Antibody substitutions at the interface with an Asp23/Gls24 family protein

The starting design was an antibody Fv modelled against an Asp23/Gls24 family envelope stress response protein from Actinomycetes. However plausible, the structures and binding effects described here were all computed, not measured.

Target sequence: MTETNSGPAPVAAPGDPALRRVHVVVDLQAPPDGAAGGLEAVAEAVAAQLPWPRLPAMTDSASRDAAVVAADDSRSLEVVLLLEARTEEEAEEEAVSVVREALEGAGLSPESASPSQVVVRDAYLP

Starting design, numbered sequentially along each chain: VH: QVQLVQSGAEVKKPGASVKVSCKASGYGLKGSSIHWVRQAPGQGLEWMGYIPLRNGETKYNEKFKGKATMTSDTSASTAYMELSSLRSDDTAVYYCARAFLDDDAADHWGQGTTVTVSS VL: DIVMTQSPSTLSASVGDRVTITCKASQSVSNWLAWYQQKPGKAPKLLISDARLLKSGVPSRFSGSGSGTEFTLTISSLQPDDFATYFCQQDYSIPPTFGQGTKLEIK

Heavy-chain CDR-H3 placed Phe100 and Leu101 against Ala66 in a target helix, while its Asp103 and Asp104 paired with target Arg21. Target Arg121 lay among heavy-chain Asp104 and light-chain Trp32, Asp50 and Asp91. Light-chain CDR-L2 rested across the target strands carrying His23, Glu78, Gln117 and Val119. Each candidate below was compared with its parent, the best design up to that point.

1. Light-chain p.Asn31Ile decreased predicted affinity. In CDR-L1, Asn31 had hydrogen-bonded to the backbone of target Val120, which the hydrocarbon side chain of isoleucine cannot do. That loss was a likely cause, although the candidate could not be placed reliably on the target. Asn31 stayed.

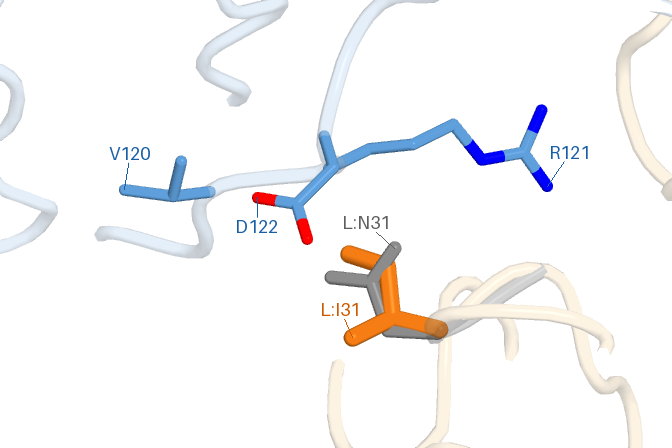
Light-chain p.Asn31Ile is laid onto the parent's pose, with the old side chain gray, the new one orange, and target Val120, Arg121 and Asp122 blue. Here and below, any dashes link polar atoms that lie close in one sampled model; the text goes by what most predictions agree on, which may be fewer bonds.

2. With light-chain p.Asn31His, computed binding went down, and the parent was kept. Histidine can form hydrogen bonds, but its ring may not reproduce the geometry of the small amide beside target Val120. No dependable binding arrangement emerged to confirm this.

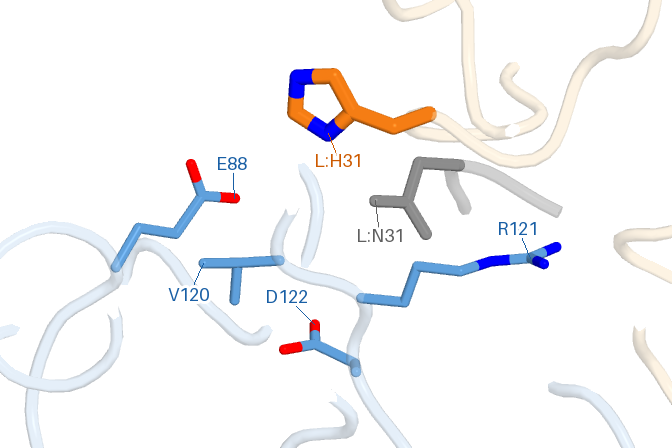
Light-chain p.Asn31His is shown with target Glu88, Val120, Arg121 and Asp122.

3. Predicted affinity increased with light-chain p.Asp91Tyr, and this candidate became the parent. The CDR-L3 aspartate had formed a salt bridge with target Arg121. Tyrosine instead packed against that arginine, which also gained a salt bridge to heavy-chain Asp103. With other acidic groups already around Arg121, an aromatic surface was probably more useful here than another negative charge.

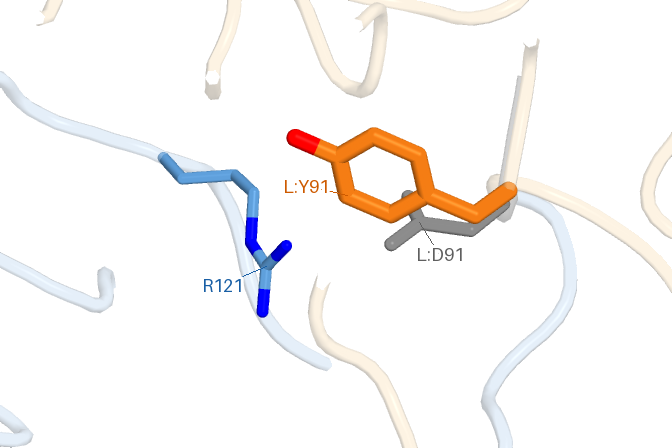
Light-chain p.Asp91Tyr appears beside target Arg121.

4. Heavy-chain p.Phe100Tyr left computed binding about the same and was not carried forward. Either ring in this CDR-H3 position lay against target Ala66, Val69 and Val80, and tyrosine added a hydrogen bond to the Ala66 backbone. That bond may only have repaid the cost of removing the hydroxyl from water.

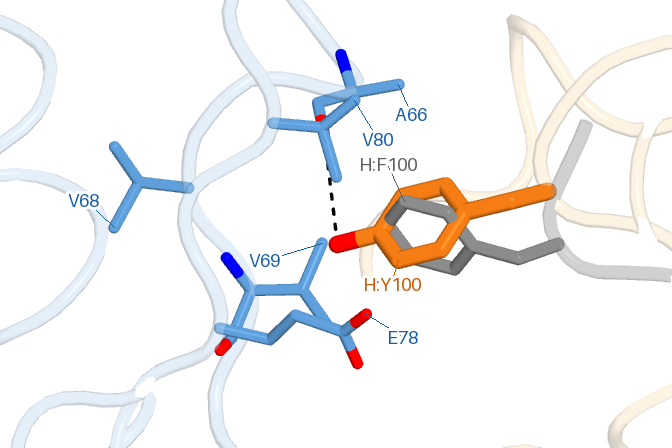
Heavy-chain p.Phe100Tyr is drawn with target Ala66, Val68, Val69, Glu78 and Val80.

5. Computed binding went down sharply with light-chain p.Arg52Tyr, so arginine remained. From CDR-L2, it had formed salt bridges with target Glu88 and Glu92 and leaned on Val119. The tyrosine candidate had no trustworthy placement. A rigid, neutral ring plausibly suited this acidic neighbourhood less well than a flexible, positive side chain.

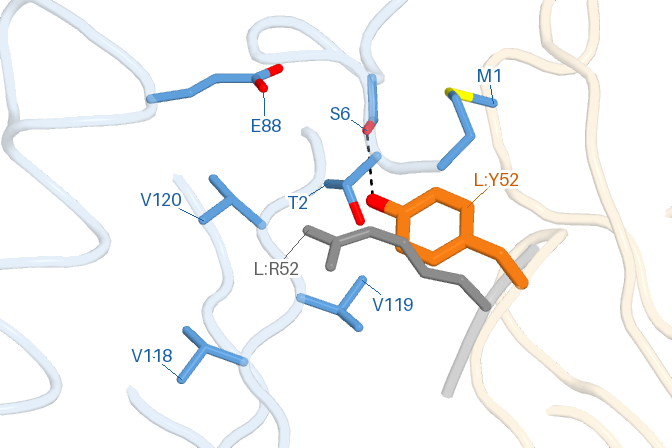
The view of light-chain p.Arg52Tyr includes target Glu88, Val118, Val119 and Val120.

6. Light-chain p.Tyr92Leu made little difference to predicted affinity, and the parent stood. The CDR-L3 tyrosine had contacted target Gly7 and Pro8 and hydrogen-bonded to the Ala9 backbone. Leucine retained only Pro8, while heavy-chain Gln1 lost contact with target Asp72. The extra hold on the target's N-terminal stretch apparently contributed little.

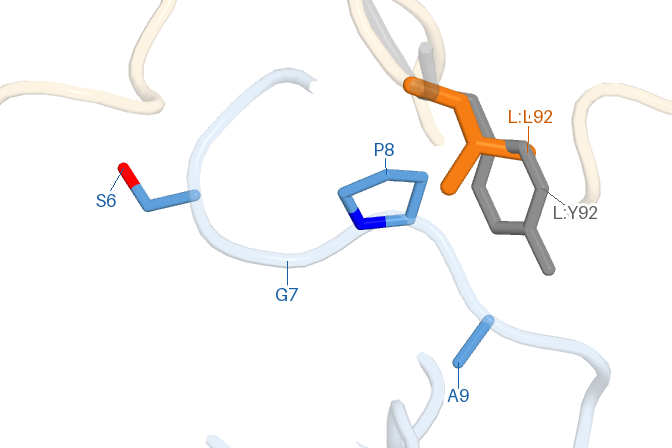
Light-chain p.Tyr92Leu is shown with target Ser6, Gly7, Pro8 and Ala9.

7. Light-chain p.Asn31Leu brought a large decrease in predicted affinity and was dropped. In this parent, Asn31 hydrogen-bonded to the target Val120 backbone and also rested against Arg121. Leucine is similar in size but nonpolar, which suggested that filling the space was insufficient. Its own contacts were too uncertain to interpret.

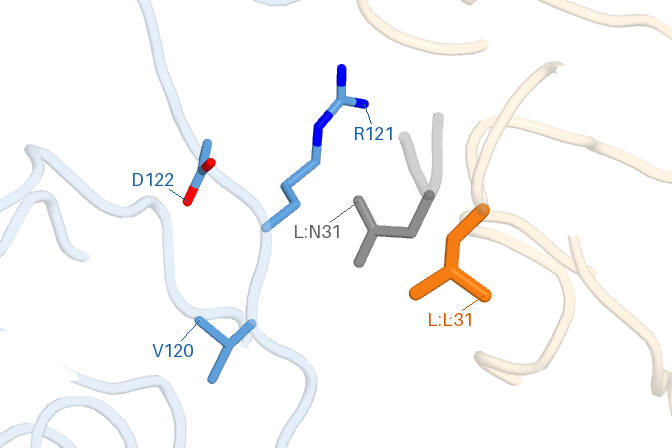
Target Val120, Arg121 and Asp122 accompany light-chain p.Asn31Leu.

8. Predicted affinity held roughly steady with light-chain p.Tyr92Ile. Isoleucine only grazed target Pro8, giving up the tyrosine's contacts with Gly7 and Ala9, while light-chain Trp32 gained packing against target Tyr124. Together with the leucine result, this suggested that the position did not need an aromatic ring. The parent kept Tyr92.

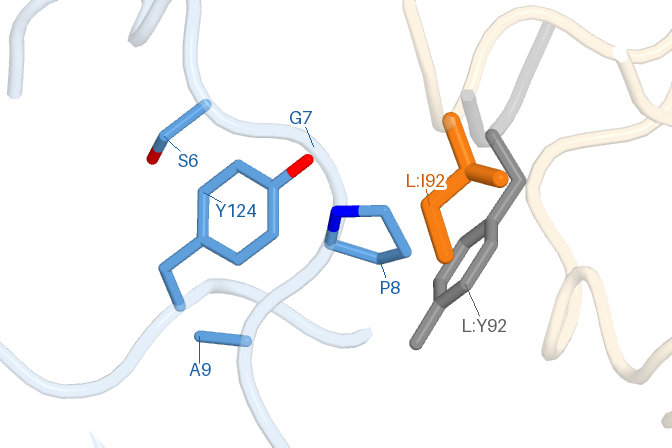
Light-chain p.Tyr92Ile appears with target Ser6 through Ala9 and Tyr124.

9. After light-chain p.Arg52Lys, computed binding was essentially unchanged, and arginine was retained. Lysine preserved the packing against target Val119 but not the salt bridges to Glu88 and Glu92. Those particular bridges therefore seemed dispensable. What lysine shared with arginine, and tyrosine lacked, was a flexible chain carrying positive charge.

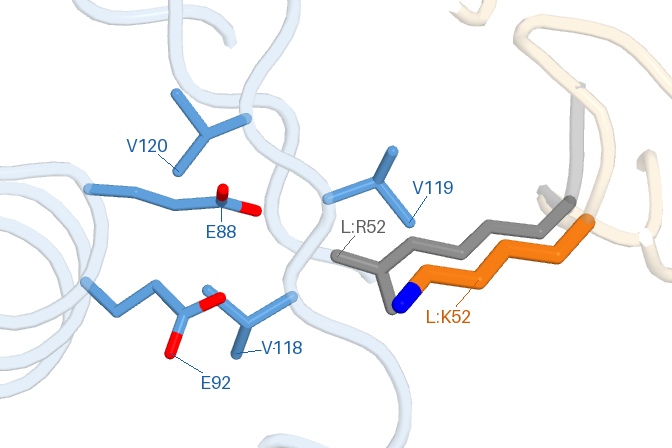
Light-chain p.Arg52Lys is drawn with target Glu88, Glu92 and Val118 through Val120.

10. Predicted affinity decreased steeply with light-chain p.Asn31Tyr, which was set aside. The candidate's position on the target was unresolved. Tyrosine carries its hydroxyl much farther out than asparagine carries its amide, so it probably could not replace the close hydrogen bond to the target Val120 backbone.

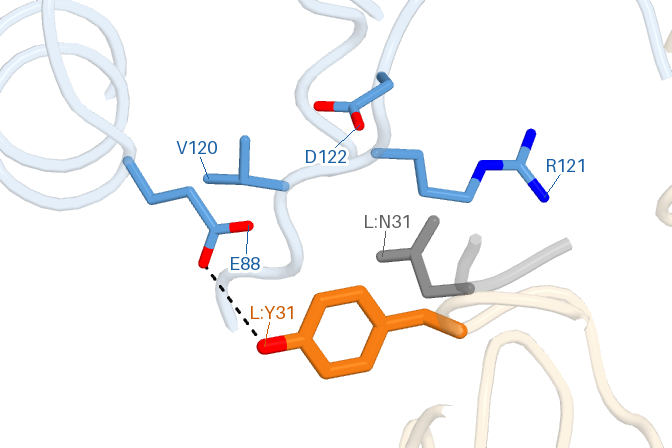
Light-chain p.Asn31Tyr is shown alongside target Glu88, Val120, Arg121 and Asp122.

11. With heavy-chain p.Asp104Glu, computed binding went up, and the substitution joined light-chain Tyr91 in the parent. Glutamate kept the CDR-H3 salt bridges to target Arg21 and Arg121 and added a hydrogen bond to His23, presumably through the reach of its extra methylene. Elsewhere, heavy-chain Phe100 lost contact with target Val69, and target Arg121 lost its salt bridge to heavy-chain Asp103 and its packing with light-chain Asp50. The longer acid's fit appeared to outweigh these losses.

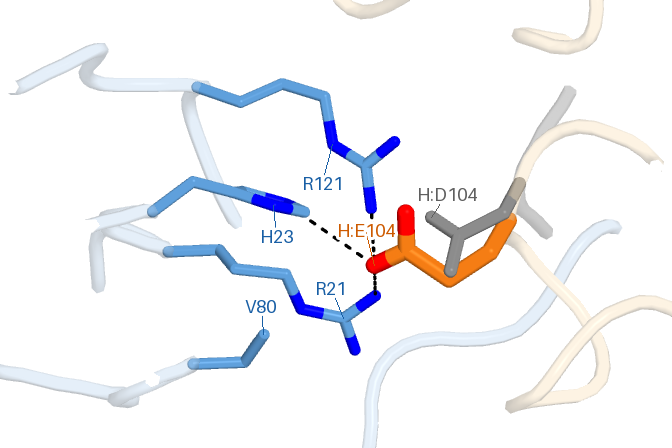
Heavy-chain p.Asp104Glu appears with target Arg21, His23, Val80 and Arg121.

12. Light-chain p.Asn31Trp sent computed binding far down, leaving the parent in place. No reliable complex was obtained, but the bulky indole was unlikely to mimic asparagine's hydrogen bond to the target Val120 backbone. Aliphatic and aromatic replacements alike pointed to a need for a compact polar group.

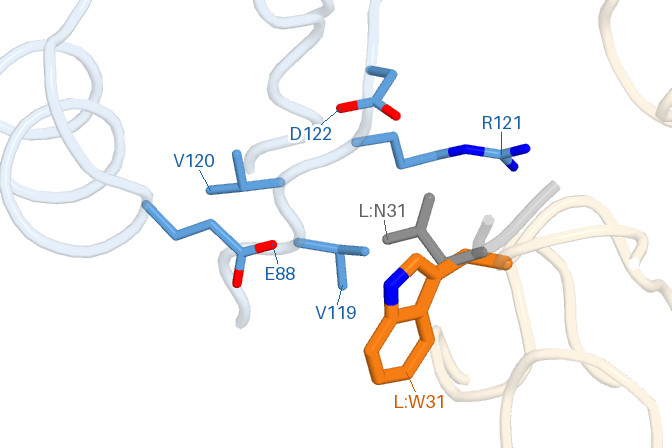
Light-chain p.Asn31Trp is drawn with target Glu88 and Val119 through Asp122.

13. A large decrease in predicted affinity followed light-chain p.Leu53His, so leucine stayed. This CDR-L2 residue had nestled against target His23, Gln117 and Val119. A flat, polar imidazole may have matched that strand surface poorly, though the candidate's modelled arrangement was too doubtful to show how.

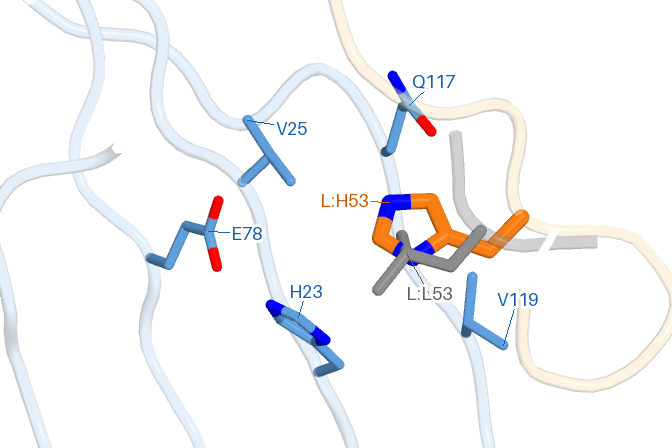
Light-chain p.Leu53His is shown with target His23, Val25, Glu78, Gln117 and Val119.

14. Heavy-chain p.Asp103Gln greatly decreased predicted affinity and was not kept. Asp103 had formed a salt bridge with target Arg21 and, through its own backbone, a hydrogen bond to Arg121. Glutamine merely brushed Arg121, and the antibody shifted. Heavy-chain Tyr27 lost its hydrogen bond to the target Ala70 backbone, heavy-chain Leu101 left target Ala66, and light-chain Tyr92 left target Pro8, although light-chain Asp50 regained packing against target Arg121. Such scattered changes suggested that the aspartate helped anchor the whole interface.

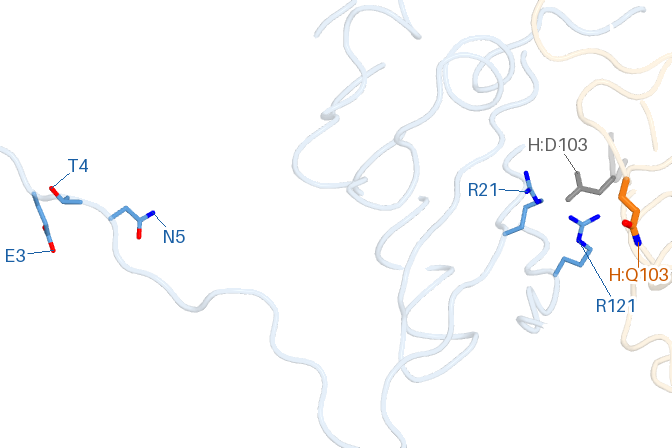
Heavy-chain p.Asp103Gln appears with target Glu3, Thr4, Asn5, Arg21 and Arg121.

15. Light-chain p.Lys55Arg increased predicted affinity and was added to the parent. Either CDR-L2 residue formed a salt bridge with target Glu78. Packing appeared between heavy-chain Phe100 and target His23, and between light-chain Asp50 and target Arg121. Meanwhile, heavy-chain Tyr27 lost its contacts with target Ala70, and heavy-chain His108 stopped packing against target Asp72. Arginine's broad guanidinium may pair better with glutamate, but the contacts did not clearly explain the gain.

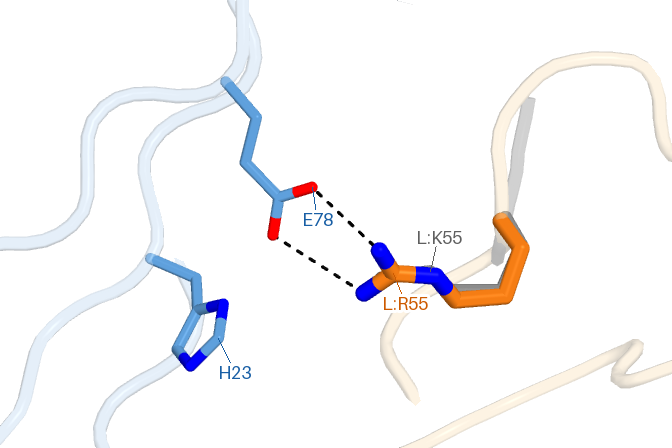
Light-chain p.Lys55Arg is drawn beside target His23 and Glu78.

16. Computed binding stayed about level with heavy-chain p.Lys59Val, and the parent was retained. Neither side chain at this CDR-H2 position touched the target consistently, which probably explained why changing both charge and shape mattered so little.

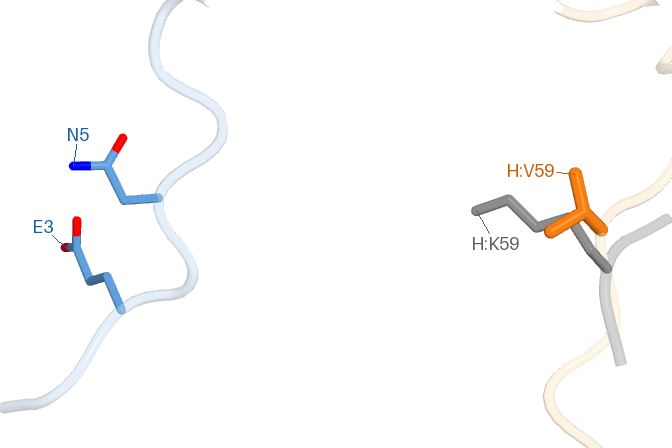
Heavy-chain p.Lys59Val is shown with target Glu3 and Asn5.

17. Heavy-chain p.Arg54Lys had no appreciable effect on predicted affinity and was not adopted. The CDR-H2 arginine had made only glancing contact with target Ala62, whereas lysine hydrogen-bonded to target Ser61. At the edge of an interface, competition from water may leave such a bond with little net value.

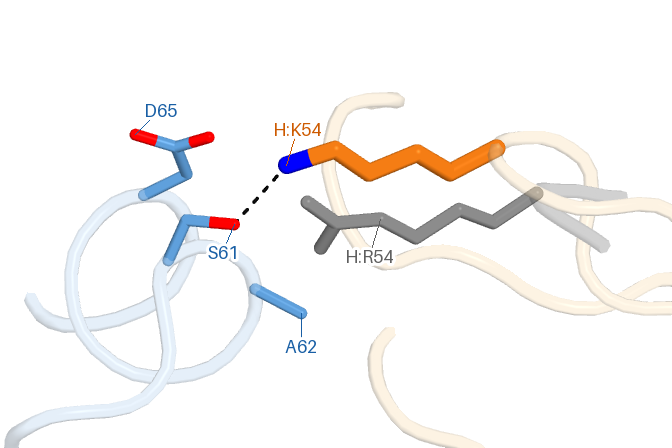
Heavy-chain p.Arg54Lys appears with target Ser61, Ala62 and Asp65.

The best design overall was candidate 15, combining heavy-chain p.Asp104Glu with light-chain p.Asp91Tyr/p.Lys55Arg. Its predicted affinity was far above that of the starting design, and its interface was modelled with confidence.

Final design: VH: QVQLVQSGAEVKKPGASVKVSCKASGYGLKGSSIHWVRQAPGQGLEWMGYIPLRNGETKYNEKFKGKATMTSDTSASTAYMELSSLRSDDTAVYYCARAFLDDEAADHWGQGTTVTVSS VL: DIVMTQSPSTLSASVGDRVTITCKASQSVSNWLAWYQQKPGKAPKLLISDARLLRSGVPSRFSGSGSGTEFTLTISSLQPDDFATYFCQQYYSIPPTFGQGTKLEIK

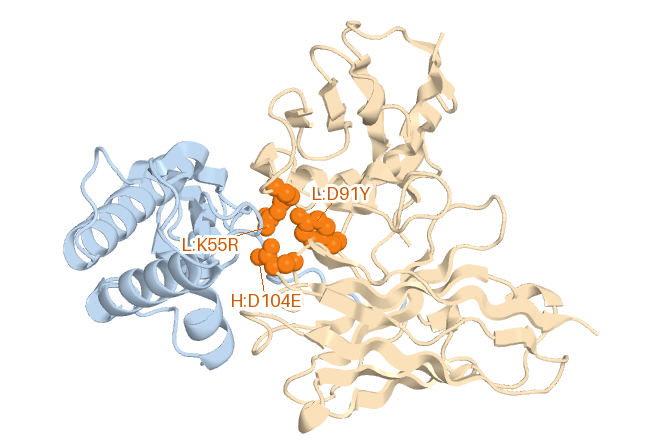
The whole final complex shows the target in pale blue, the antibody in pale orange, and side chains that differ from the start as orange spheres.

The predictions favored a binder organized around target Arg21, His23 and Arg121. That meant acids in heavy-chain CDR-H3, with aspartate at 103 and the longer glutamate at 104, and an aromatic tyrosine in place of an acid at light-chain 91. Along the target strands, they favored the small amide of light-chain Asn31, the nonpolar Leu53, a flexible positive residue at light-chain 52, and arginine at light-chain 55 facing target Glu78. Either phenylalanine or tyrosine at heavy-chain 100 covered the target patch around Ala66 and Val80.

The substitutions tried at light-chain 92 and heavy-chain 54 and 59 made little computed difference. For predicted affinity, the changes to avoid were nonpolar or bulky residues at light-chain 31, tyrosine at light-chain 52, histidine at light-chain 53, and a neutral amide in place of heavy-chain Asp103.